# Substitutions in a minibinder against a bacterial class II cytochrome c

The starting design was an 87-residue helical minibinder, modelled with its second and third helices lying against a largely helical, lysine-rich surface of a bacterial class II cytochrome c.

Target sequence: MNKKLKMTVLALVSSAILSTAVQASNFKEADDAIHYRQSAFSLMAHNFGDMGAMLKGKKPFDSEIFAMRAQNVAALSKLPLEGFIPGSDQGETEALAKIWTEKSDFDAKMKTLQDNAAALLLASASDDKKLLKQSFMQVAKSCKGCHDVYKKD

Starting binder sequence: MDKKKAFALLLAFEALEDRDDVDADDKESGLEFLDEIIENKDYSSYKLALEFFNVDEIEIMIEILNDLPSSPEFDEAIKVLKERLEE

Folding the sequences together gives this model.
Amino acid sequence: MNKKLKMTVLALVSSAILSTAVQASNFKEADDAIHYRQSAFSLMAHNFGDMGAMLKGKKPFDSEIFAMRAQNVAALSKLPLEGFIPGSDQGETEALAKIWTEKSDFDAKMKTLQDNAAALLLASASDDKKLLKQSFMQVAKSCKGCHDVYKKD
Amino acid sequence: MDKKKAFALLLAFEALEDRDDVDADDKESGLEFLDEIIENKDYSSYKLALEFFNVDEIEIMIEILNDLPSSPEFDEAIKVLKERLEE
């Protein structure tokens, strides 16, 4: 009686442990992770593109909107990394499989993007348009540097 | 190749350095960026140097370069500047 009950309780605890391990991943399937990171990149591209349009003179420069866009880019730049789970180079994605064999370099490039986005946010609080352009270009260079290595042509 | 284009832009921006009709801070930023990418052999980033300039400045830069004695480098730089206007 007691051994049967202990084994049953142990099996339930083991199932709960496995369930908590699955919950540590926000994604049940690779397709969900792909959609998550693509959504984050899409929102980031919109906010960053609006900043670029202002700096290029395609629309009037508005310092409050520019700072809000920079805040969004900084926050959004932190999201995509968790969406790069193993096996998520399959399906509707442009991500290359080499992300996982060169994971330390990929992570470093994502960190550089995040750091440059934070610096752009700090610069956006200044009235130094030269600093804004330079900080904006460091973010753009970060985006290109990662795409050149880890994104399908 | 991207290296040839990066050096062509560098020579063009240097020729424009003393011009008053292009913003001095934009020229300085563009030159500093080109120097950085050339030093690091990051030649594929050459087009990003053009993002320091608005559309009106790009048009003025093309006009100035067309009035200078032609060279293979200036011809290449003008081609890159015109491609920027089409984006």
């Amino acid at each position: 009686m007691n051994k049967k009950l202990k084994m049953t309780v142990l099996a339930l605890v083991s199932s709960a442990i496995l369930s908590t391990a699955v919950q540590a991943s926000n994604f049940k399937e690779a397709d969900d992770a792909i959609h998550y990171r693509q959504s984050a990149f899409s929102l980031m591209a919109h906010n960053f593109g609006d900043m670029g349009a202002m700096l290029k003179g395609k629309k009037p420069f508005d310092s409050e909107i520019f700072a809000m866009r920079a805040q969004n880019v900084a926050a959004l730049s932190k999201l995509p990394l968790e969406g790069f789970i193993p096996g998520s180079d399959q399906g509707e994605t442009e991500a290359l499989a080499k992300i996982w064999t060169e994971k330390s370099d990929f992570d470093a490039k994502m960190k550089t993007l995040q750091d440059n986005a934070a610096a752009l946010l700090l610069a956006s609080a200044s009235d130094d348009k030269k600093l804004l352009k330079q900080s904006f270009m460091q973010v753009a260079k970060s985006c290109k540097g990662c795409h050149d290595v880890y994104k399908k042509d | 190749m991207d290296k040839k284009k990066a050096f062509a832009l560098l020579l063009a921006f240097e020729a424009l350095e003393d011009r008053d009709d292009v913003d001095a801070d934009d020229k300085e930023s563009g030159l500093e960026f080109l120097d950085e990418i050339i030093e690091n052999k990051d030649y594929s980033s050459y087009k990003l140097a053009l993002e320091f300039f608005n559309v009106d400045e790009i048009e003025i830069m093309i006009e100035i370069l067309n009035d200078l004695p032609s060279s293979p480098e200036f011809d290449e730089a003008i081609k890159v500047l015109k491609e920027r206007l089409e984006e």

On binder helix 3, L48 packed against target M137, A140 and K141, while F52 lay against target K133, Q134 and M137 and made a backbone hydrogen bond to K133. Binder E51 touched target M137 and formed a salt bridge with K56, and binder S44 was hydrogen-bonded to target K144. Helix 2 supplied mostly polar contacts: D26, E28 and E36 paired with target K133, K130 and K141, respectively, D25 rested on target K130, and S29 was hydrogen-bonded to target Q134. Binder N54 and R84 both lay against target K56.

All structures and binding outcomes came from computational prediction, and none from measurement. Each mutant was compared with the reference, meaning the best design up to that point, which was initially the starting design.

1. For D26A, the predicted change in binding was a decrease. D26, on binder helix 2, had formed a salt bridge with target K133. Alanine has no carboxylate to offer a lysine, so loss of that pairing was a plausible cause, although the mutant could not be placed reliably on the target. Aspartate was retained.

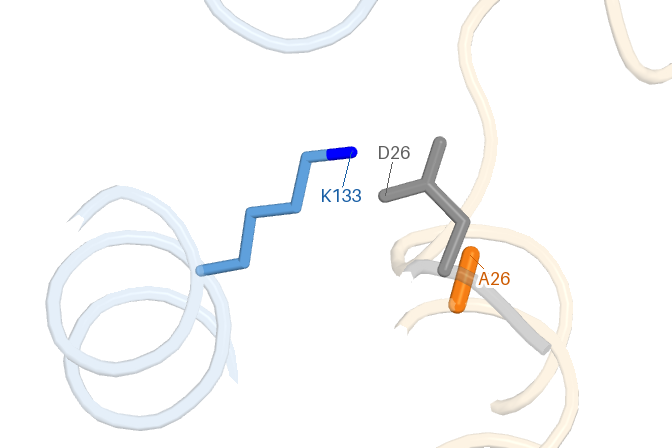
Binder substitution D26A beside target K133, with the old side chain gray, the new one orange and target residues blue. Throughout, dashed lines are the polar contacts of just the one model drawn; the discussion ignores those that don't recur across predictions.

2. When S29W was introduced, the computed verdict on binding was impairment. The small serine on helix 2 had made a hydrogen bond to target Q134. Tryptophan removed the hydroxyl and may have been too bulky for the space between the proteins, but no dependable pose emerged to confirm this. The substitution was dropped.

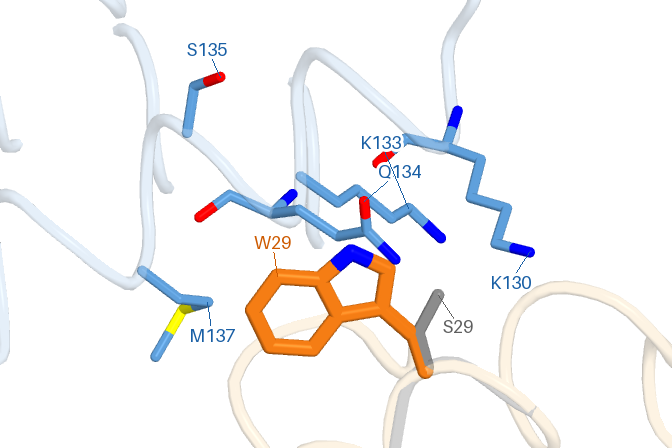
S29W laid onto the reference pose, with target K130, K133, Q134, S135 and M137.

3. Under E28M, the modelled interface became weaker. E28, also on helix 2, had been paired with target K130. Methionine is similarly long and flexible but uncharged, which suggested that the acidic group mattered here. The mutant's position on the target was uncertain, and the reference stood.

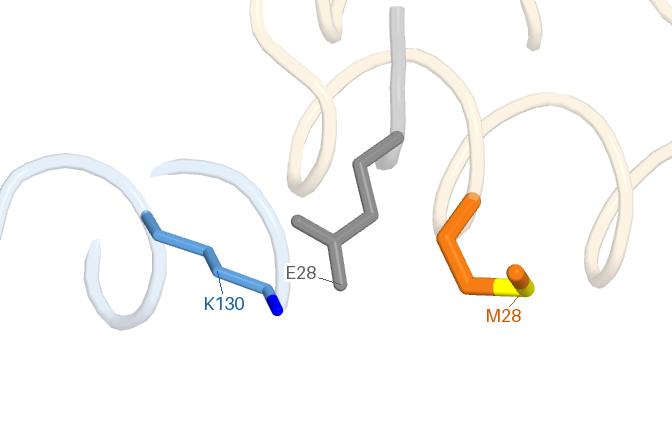
E28M shown with target K130.

4. The complex bearing D42I was predicted to be looser than the reference complex. D42 sat in a binder loop and only grazed target K141, and the mutant had no trustworthy pose, so the contacts did not explain the result. Isoleucine may have suited the loop poorly or reduced the general attraction to a basic surface. It was not kept.

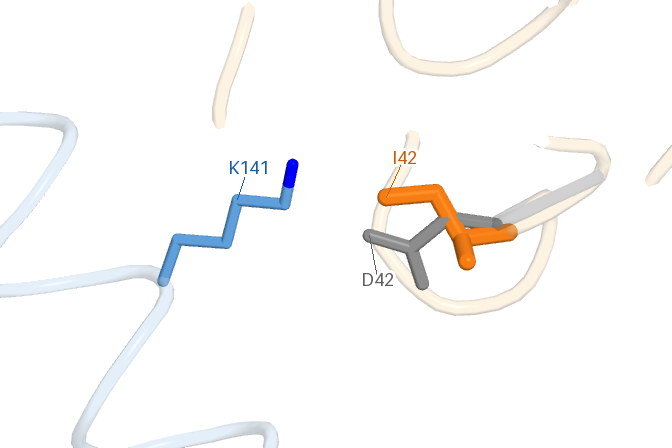
D42I superimposed on the reference pose, near target K141.

5. The computed effect of D26E was a decrease in binding. Glutamate preserved the charge that had paired with target K133 and added one methylene group, yet the binding arrangement became uncertain. Taken with D26A, this suggested that the position needed the shorter reach of aspartate as well as its charge. D26 stayed.

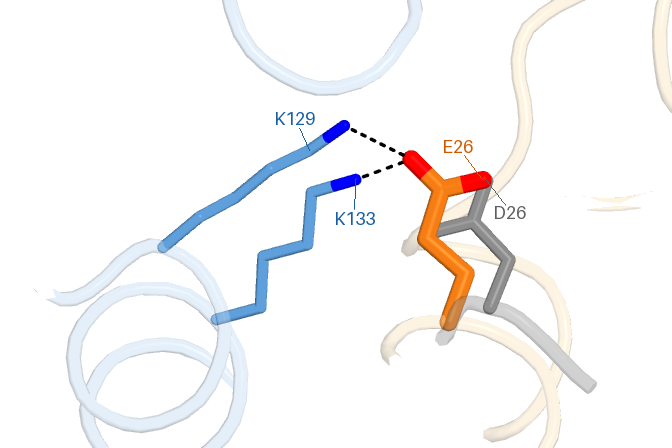
D26E with target K129 and K133.

6. With E28Y introduced, binding was predicted to be impaired. Tyrosine can form hydrogen bonds and lie against a lysine, but it could not reproduce the salt bridge to target K130, and its contacts could not be assigned with confidence. Both neutral replacements had now fared worse than glutamate, consistent with a need for negative charge. The starting design remained the reference.

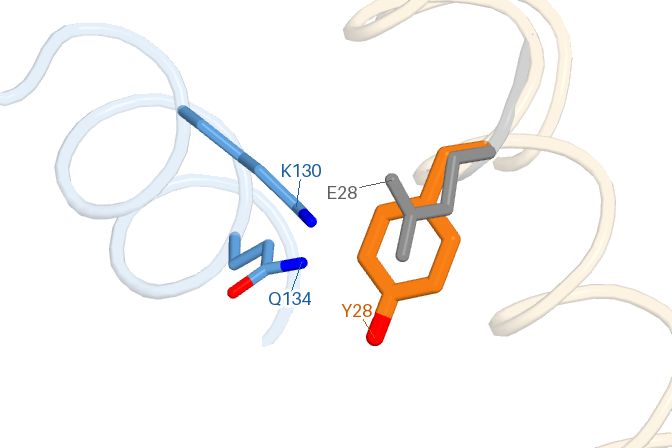
E28Y laid onto the reference pose, with target K130 and Q134.

7. Under R84E, the modelled interface became far stronger. On binder helix 5, arginine had lain against target K56, bringing like charges together. Glutamate kept the packing and formed a salt bridge with that lysine, while binder E51 lost its own bridge to it. Binder L50 and F53 gained backbone hydrogen bonds to target K56, and binder S45 gained a hydrogen bond to target K144. The charge reversal probably replaced repulsion with attraction and let K56 settle against the binder backbone. This mutant became the reference.

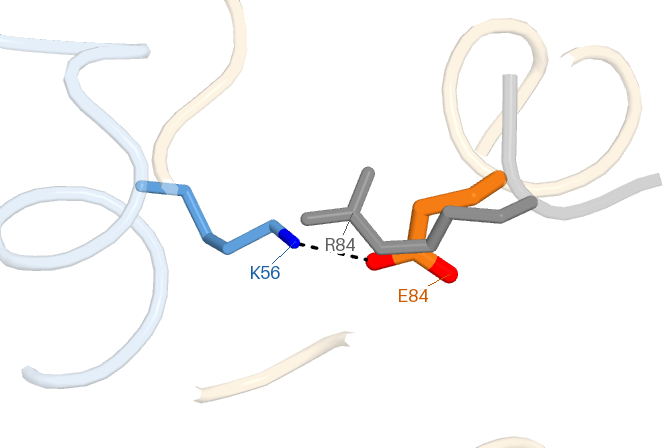
R84E beside target K56.

8. The complex formed with the F33L binder was predicted to be tighter than with the reference. Phenylalanine on helix 2 had contacted target M137, whereas leucine contacted both M137 and K141. The smaller, branched side chain apparently fitted better against the methionine and the hydrocarbon part of the lysine. F33L was carried forward with R84E.

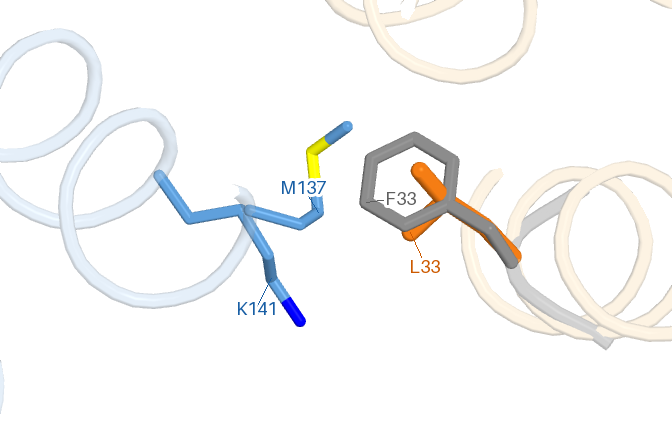
F33L with target M137 and K141.

9. For L48A, the predicted change in binding was a large decrease. In the reference, L48 on helix 3 packed against target M137 and K141, the same residues that binder L33 touched. Trimming it to a methyl group probably left a gap in this nonpolar cluster, although no reliable pose was obtained. Leucine was retained.

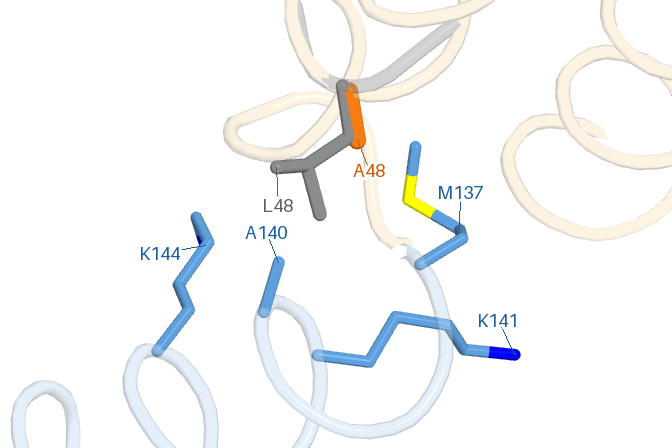
L48A superimposed on the reference pose, with target M137, A140, K141 and K144.

10. When L48E was introduced, the computed verdict was severe impairment. The mutant could not be positioned with confidence. Although target lysines lay nearby, glutamate would have put a charge where leucine had covered target M137, and stripping water from a carboxylate is costly. Acidic residues thus did not suit every part of this basic surface. The reference was unchanged.

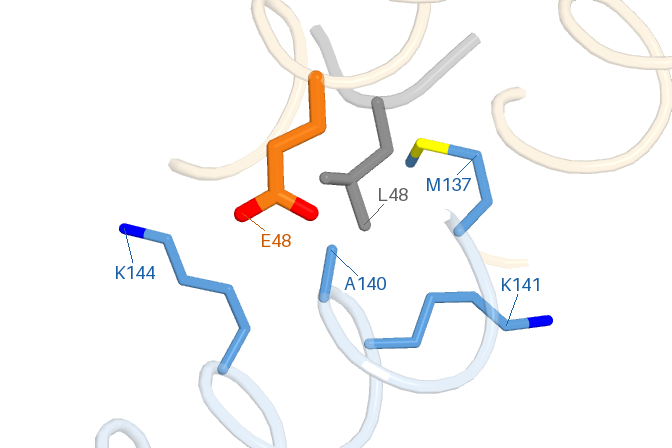
L48E with target M137, A140, K141 and K144.

11. Under E32A, the interface was predicted to weaken. Neither the glutamate nor the alanine at this helix 2 position made a persistent contact with the target, so direct contacts offered no explanation. A loss of longer-range attraction to the target's lysines was one possibility. E32 was kept.

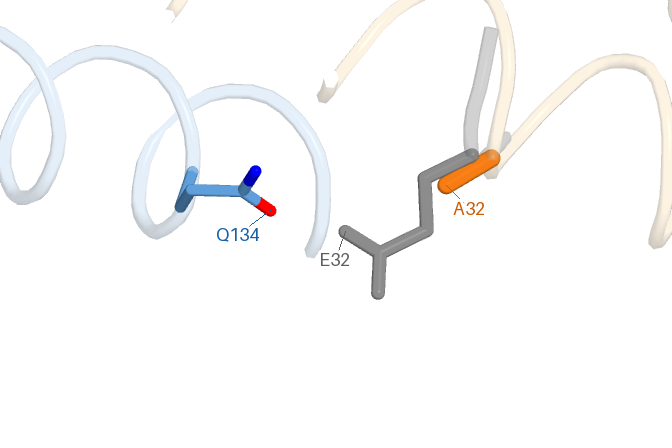
E32A shown with target Q134.

12. The complex bearing L33K was predicted to be much looser than the reference complex. Leucine had rested on target M137 and K141, and the mutant yielded no dependable arrangement. Lysine would have brought a positive charge next to both a nonpolar methionine and another lysine, probably a poor match for each. The substitution was discarded.

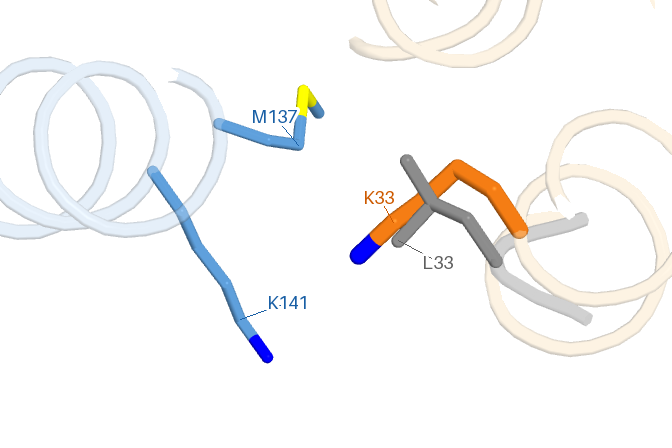
L33K beside target M137 and K141.

13. For E87K, essentially no change in binding was predicted. The binder's C-terminal residue made a backbone hydrogen bond to target K58 both before and after the substitution. A contact of this kind need not depend on the side chain, which may explain why even a charge reversal was tolerated. With no clear gain, it was not carried forward.

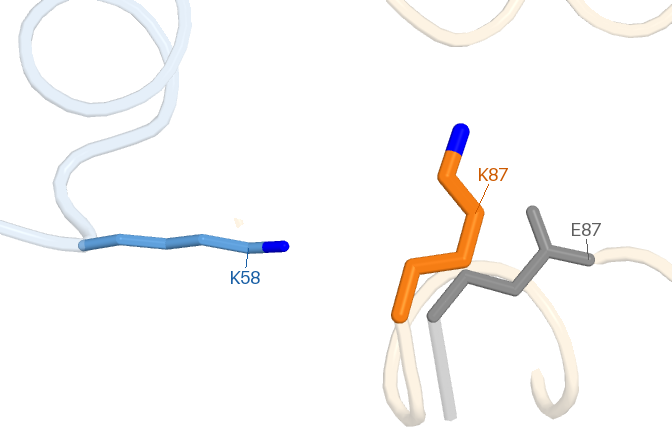
E87K with target K58.

14. With L48I introduced, computed binding was severely impaired. Isoleucine still touched target M137 and K141 and also reached A140 and K144. Elsewhere, binder E51 regained its salt bridge to target K56 and binder E84 gained packing there, but binder L33 lost contact with target M137, as did binder V55 with target K58. Branching closer to the backbone may have shifted how helix 3 sat and disturbed the neighbouring packing. Hydrophobicity alone appeared insufficient, and L48 stayed.

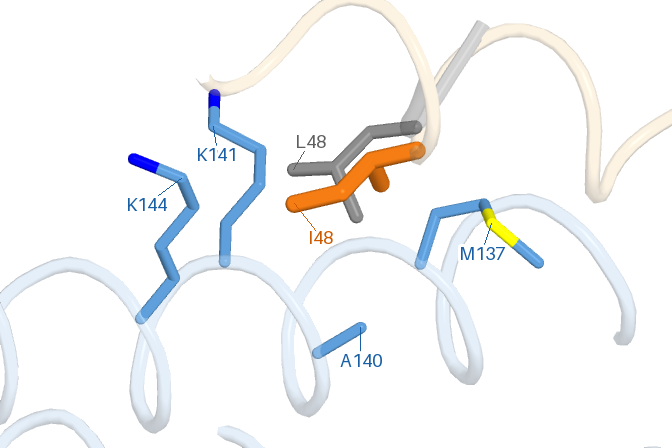
L48I with target M137, A140, K141 and K144.

15. Under L33W, the modelled interface became far weaker. Tryptophan kept the contacts with target M137 and K141 and extended to Q138, but a salt bridge that the reference made between binder D25 and target K130 was lost. The large ring may have displaced helix 2. Leucine, which was retained, had now outperformed phenylalanine, lysine and tryptophan, pointing to a preference for a nonpolar side chain of moderate size.

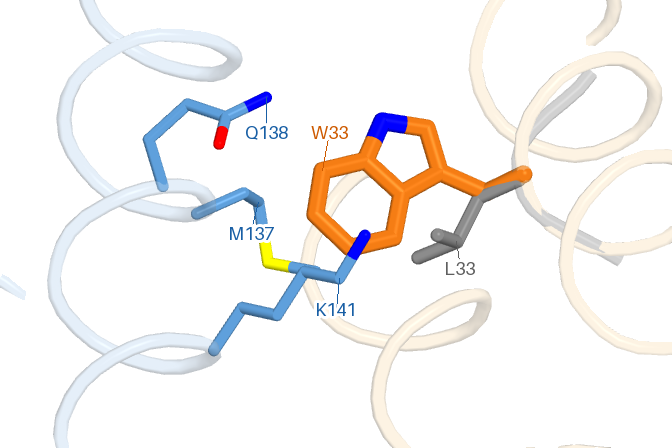
L33W with target M137, Q138 and K141.

16. The complex formed with the E51M binder was predicted to be tighter than with the reference. E51, on helix 3, had been resting on target M137 without its original salt bridge to K56. Methionine packed against target F136 and A140. The gain probably came from exchanging an unpaired charge for a flexible hydrophobic chain that could reach this nonpolar patch. E51M joined F33L+R84E in the reference.

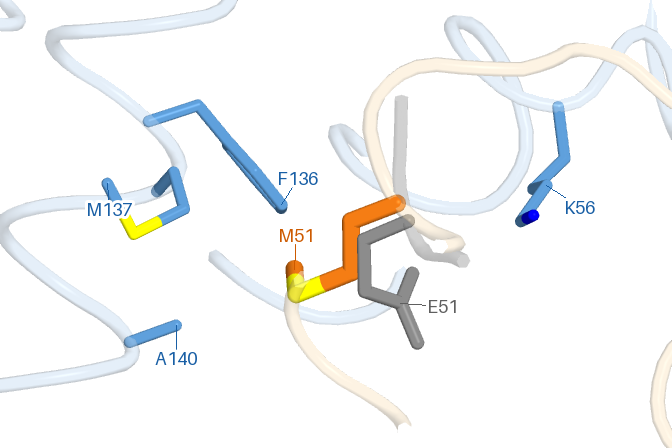
E51M with target K56, F136, M137 and A140.

17. The computed effect of F52W was a decrease in binding. On helix 3, tryptophan preserved the packing against target K133, Q134 and M137, along with the backbone hydrogen bond to K133. The losses appeared on helix 2, where binder E28 and E36 gave up their salt bridges to target K130 and K141, and S29 its hydrogen bond to target Q134. The larger ring may have held that helix away from the target. F52 was retained.

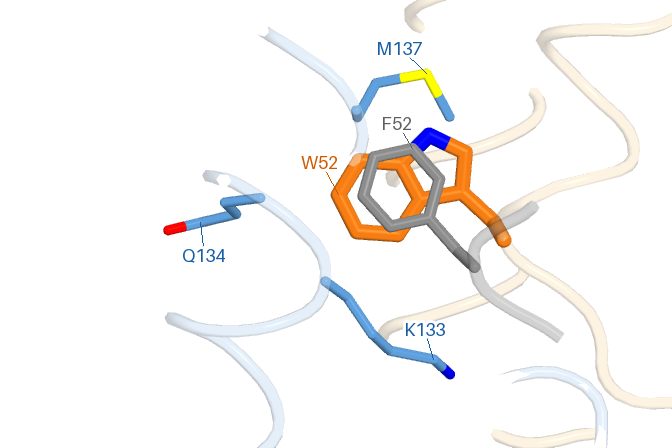
F52W with target K133, Q134 and M137.

18. When N54R was introduced, the predicted verdict on binding was improvement. This binder loop residue lay against target K56 as either asparagine or arginine, so the contacts did not account for the gain. The longer side chain may have offered more packing surface while keeping its charge clear of the lysine's. N54R was added to the reference, alongside F33L+E51M+R84E.

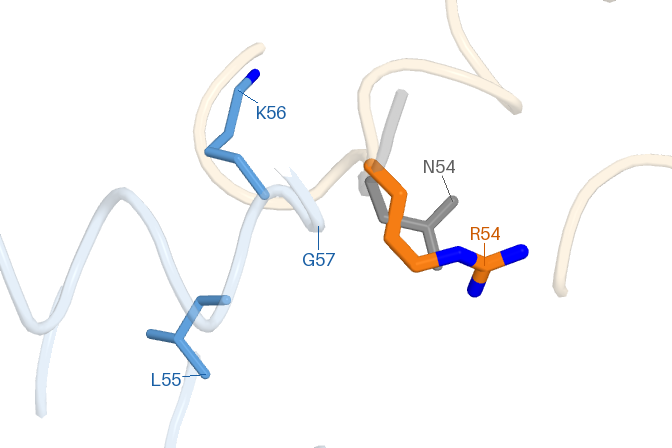
N54R with target L55, K56 and G57.

19. Under E84Q, the modelled interface became weaker. Glutamine has nearly the shape of glutamate but no charge, and the salt bridge to target K56 gave way to a glancing contact. The backbone hydrogen bonds from binder L50 and F53 to that lysine, which had appeared with R84E, also disappeared. This supported the inference that the negative charge helped position K56, beyond any benefit of removing arginine. E84 was kept.

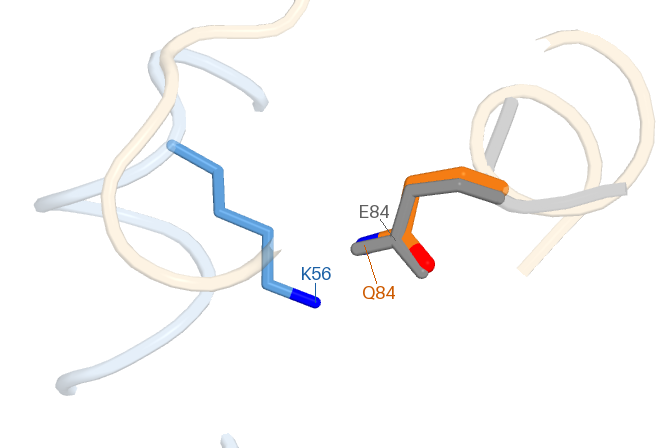
E84Q beside target K56.

The best design overall carried F33L+E51M+N54R+R84E. It was predicted to bind far better than the starting design, and its interface was modelled with confidence.

Final binder sequence: MDKKKAFALLLAFEALEDRDDVDADDKESGLELLDEIIENKDYSSYKLALMFFRVDEIEIMIEILNDLPSSPEFDEAIKVLKEELEE

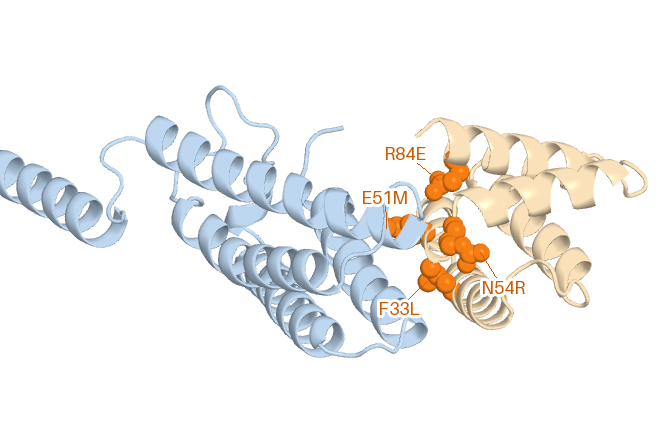
The whole final complex, with the target pale blue, the binder pale orange and the side chains that differ from the start as orange spheres.

Taken together, the predictions favored a closely fitted nonpolar centre over target M137 and its neighbours. It was supplied by binder leucines at 33 and 48, phenylalanine at 52, and methionine at 51, which in the final model touched target F136, M137 and A140. Size and shape appeared to matter along with hydrophobicity. The changes to avoid were lysine at 33, tryptophan at 33 or 52, and a shortened, acidic or differently branched side chain at 48, even where the replacement touched more of the target.

Around that centre, the predictions favored acidic partners for the target's lysines. The largest predicted gain came from glutamate at binder position 84, facing target K56, where both arginine and glutamine did worse. Aspartate was preferred at 26 for target K133, glutamate at 28 for target K130, and serine over tryptophan at 29 for target Q134. Binder E32 and D42 were also worth keeping, the latter pairing with target K144 in the final model despite lying near target D148. Binder D25, E36, S44 and S45 made further polar contacts but were not varied. The preference for negative charge depended on position, since arginine was favored over asparagine at binder position 54 and lysine was tolerated at 87.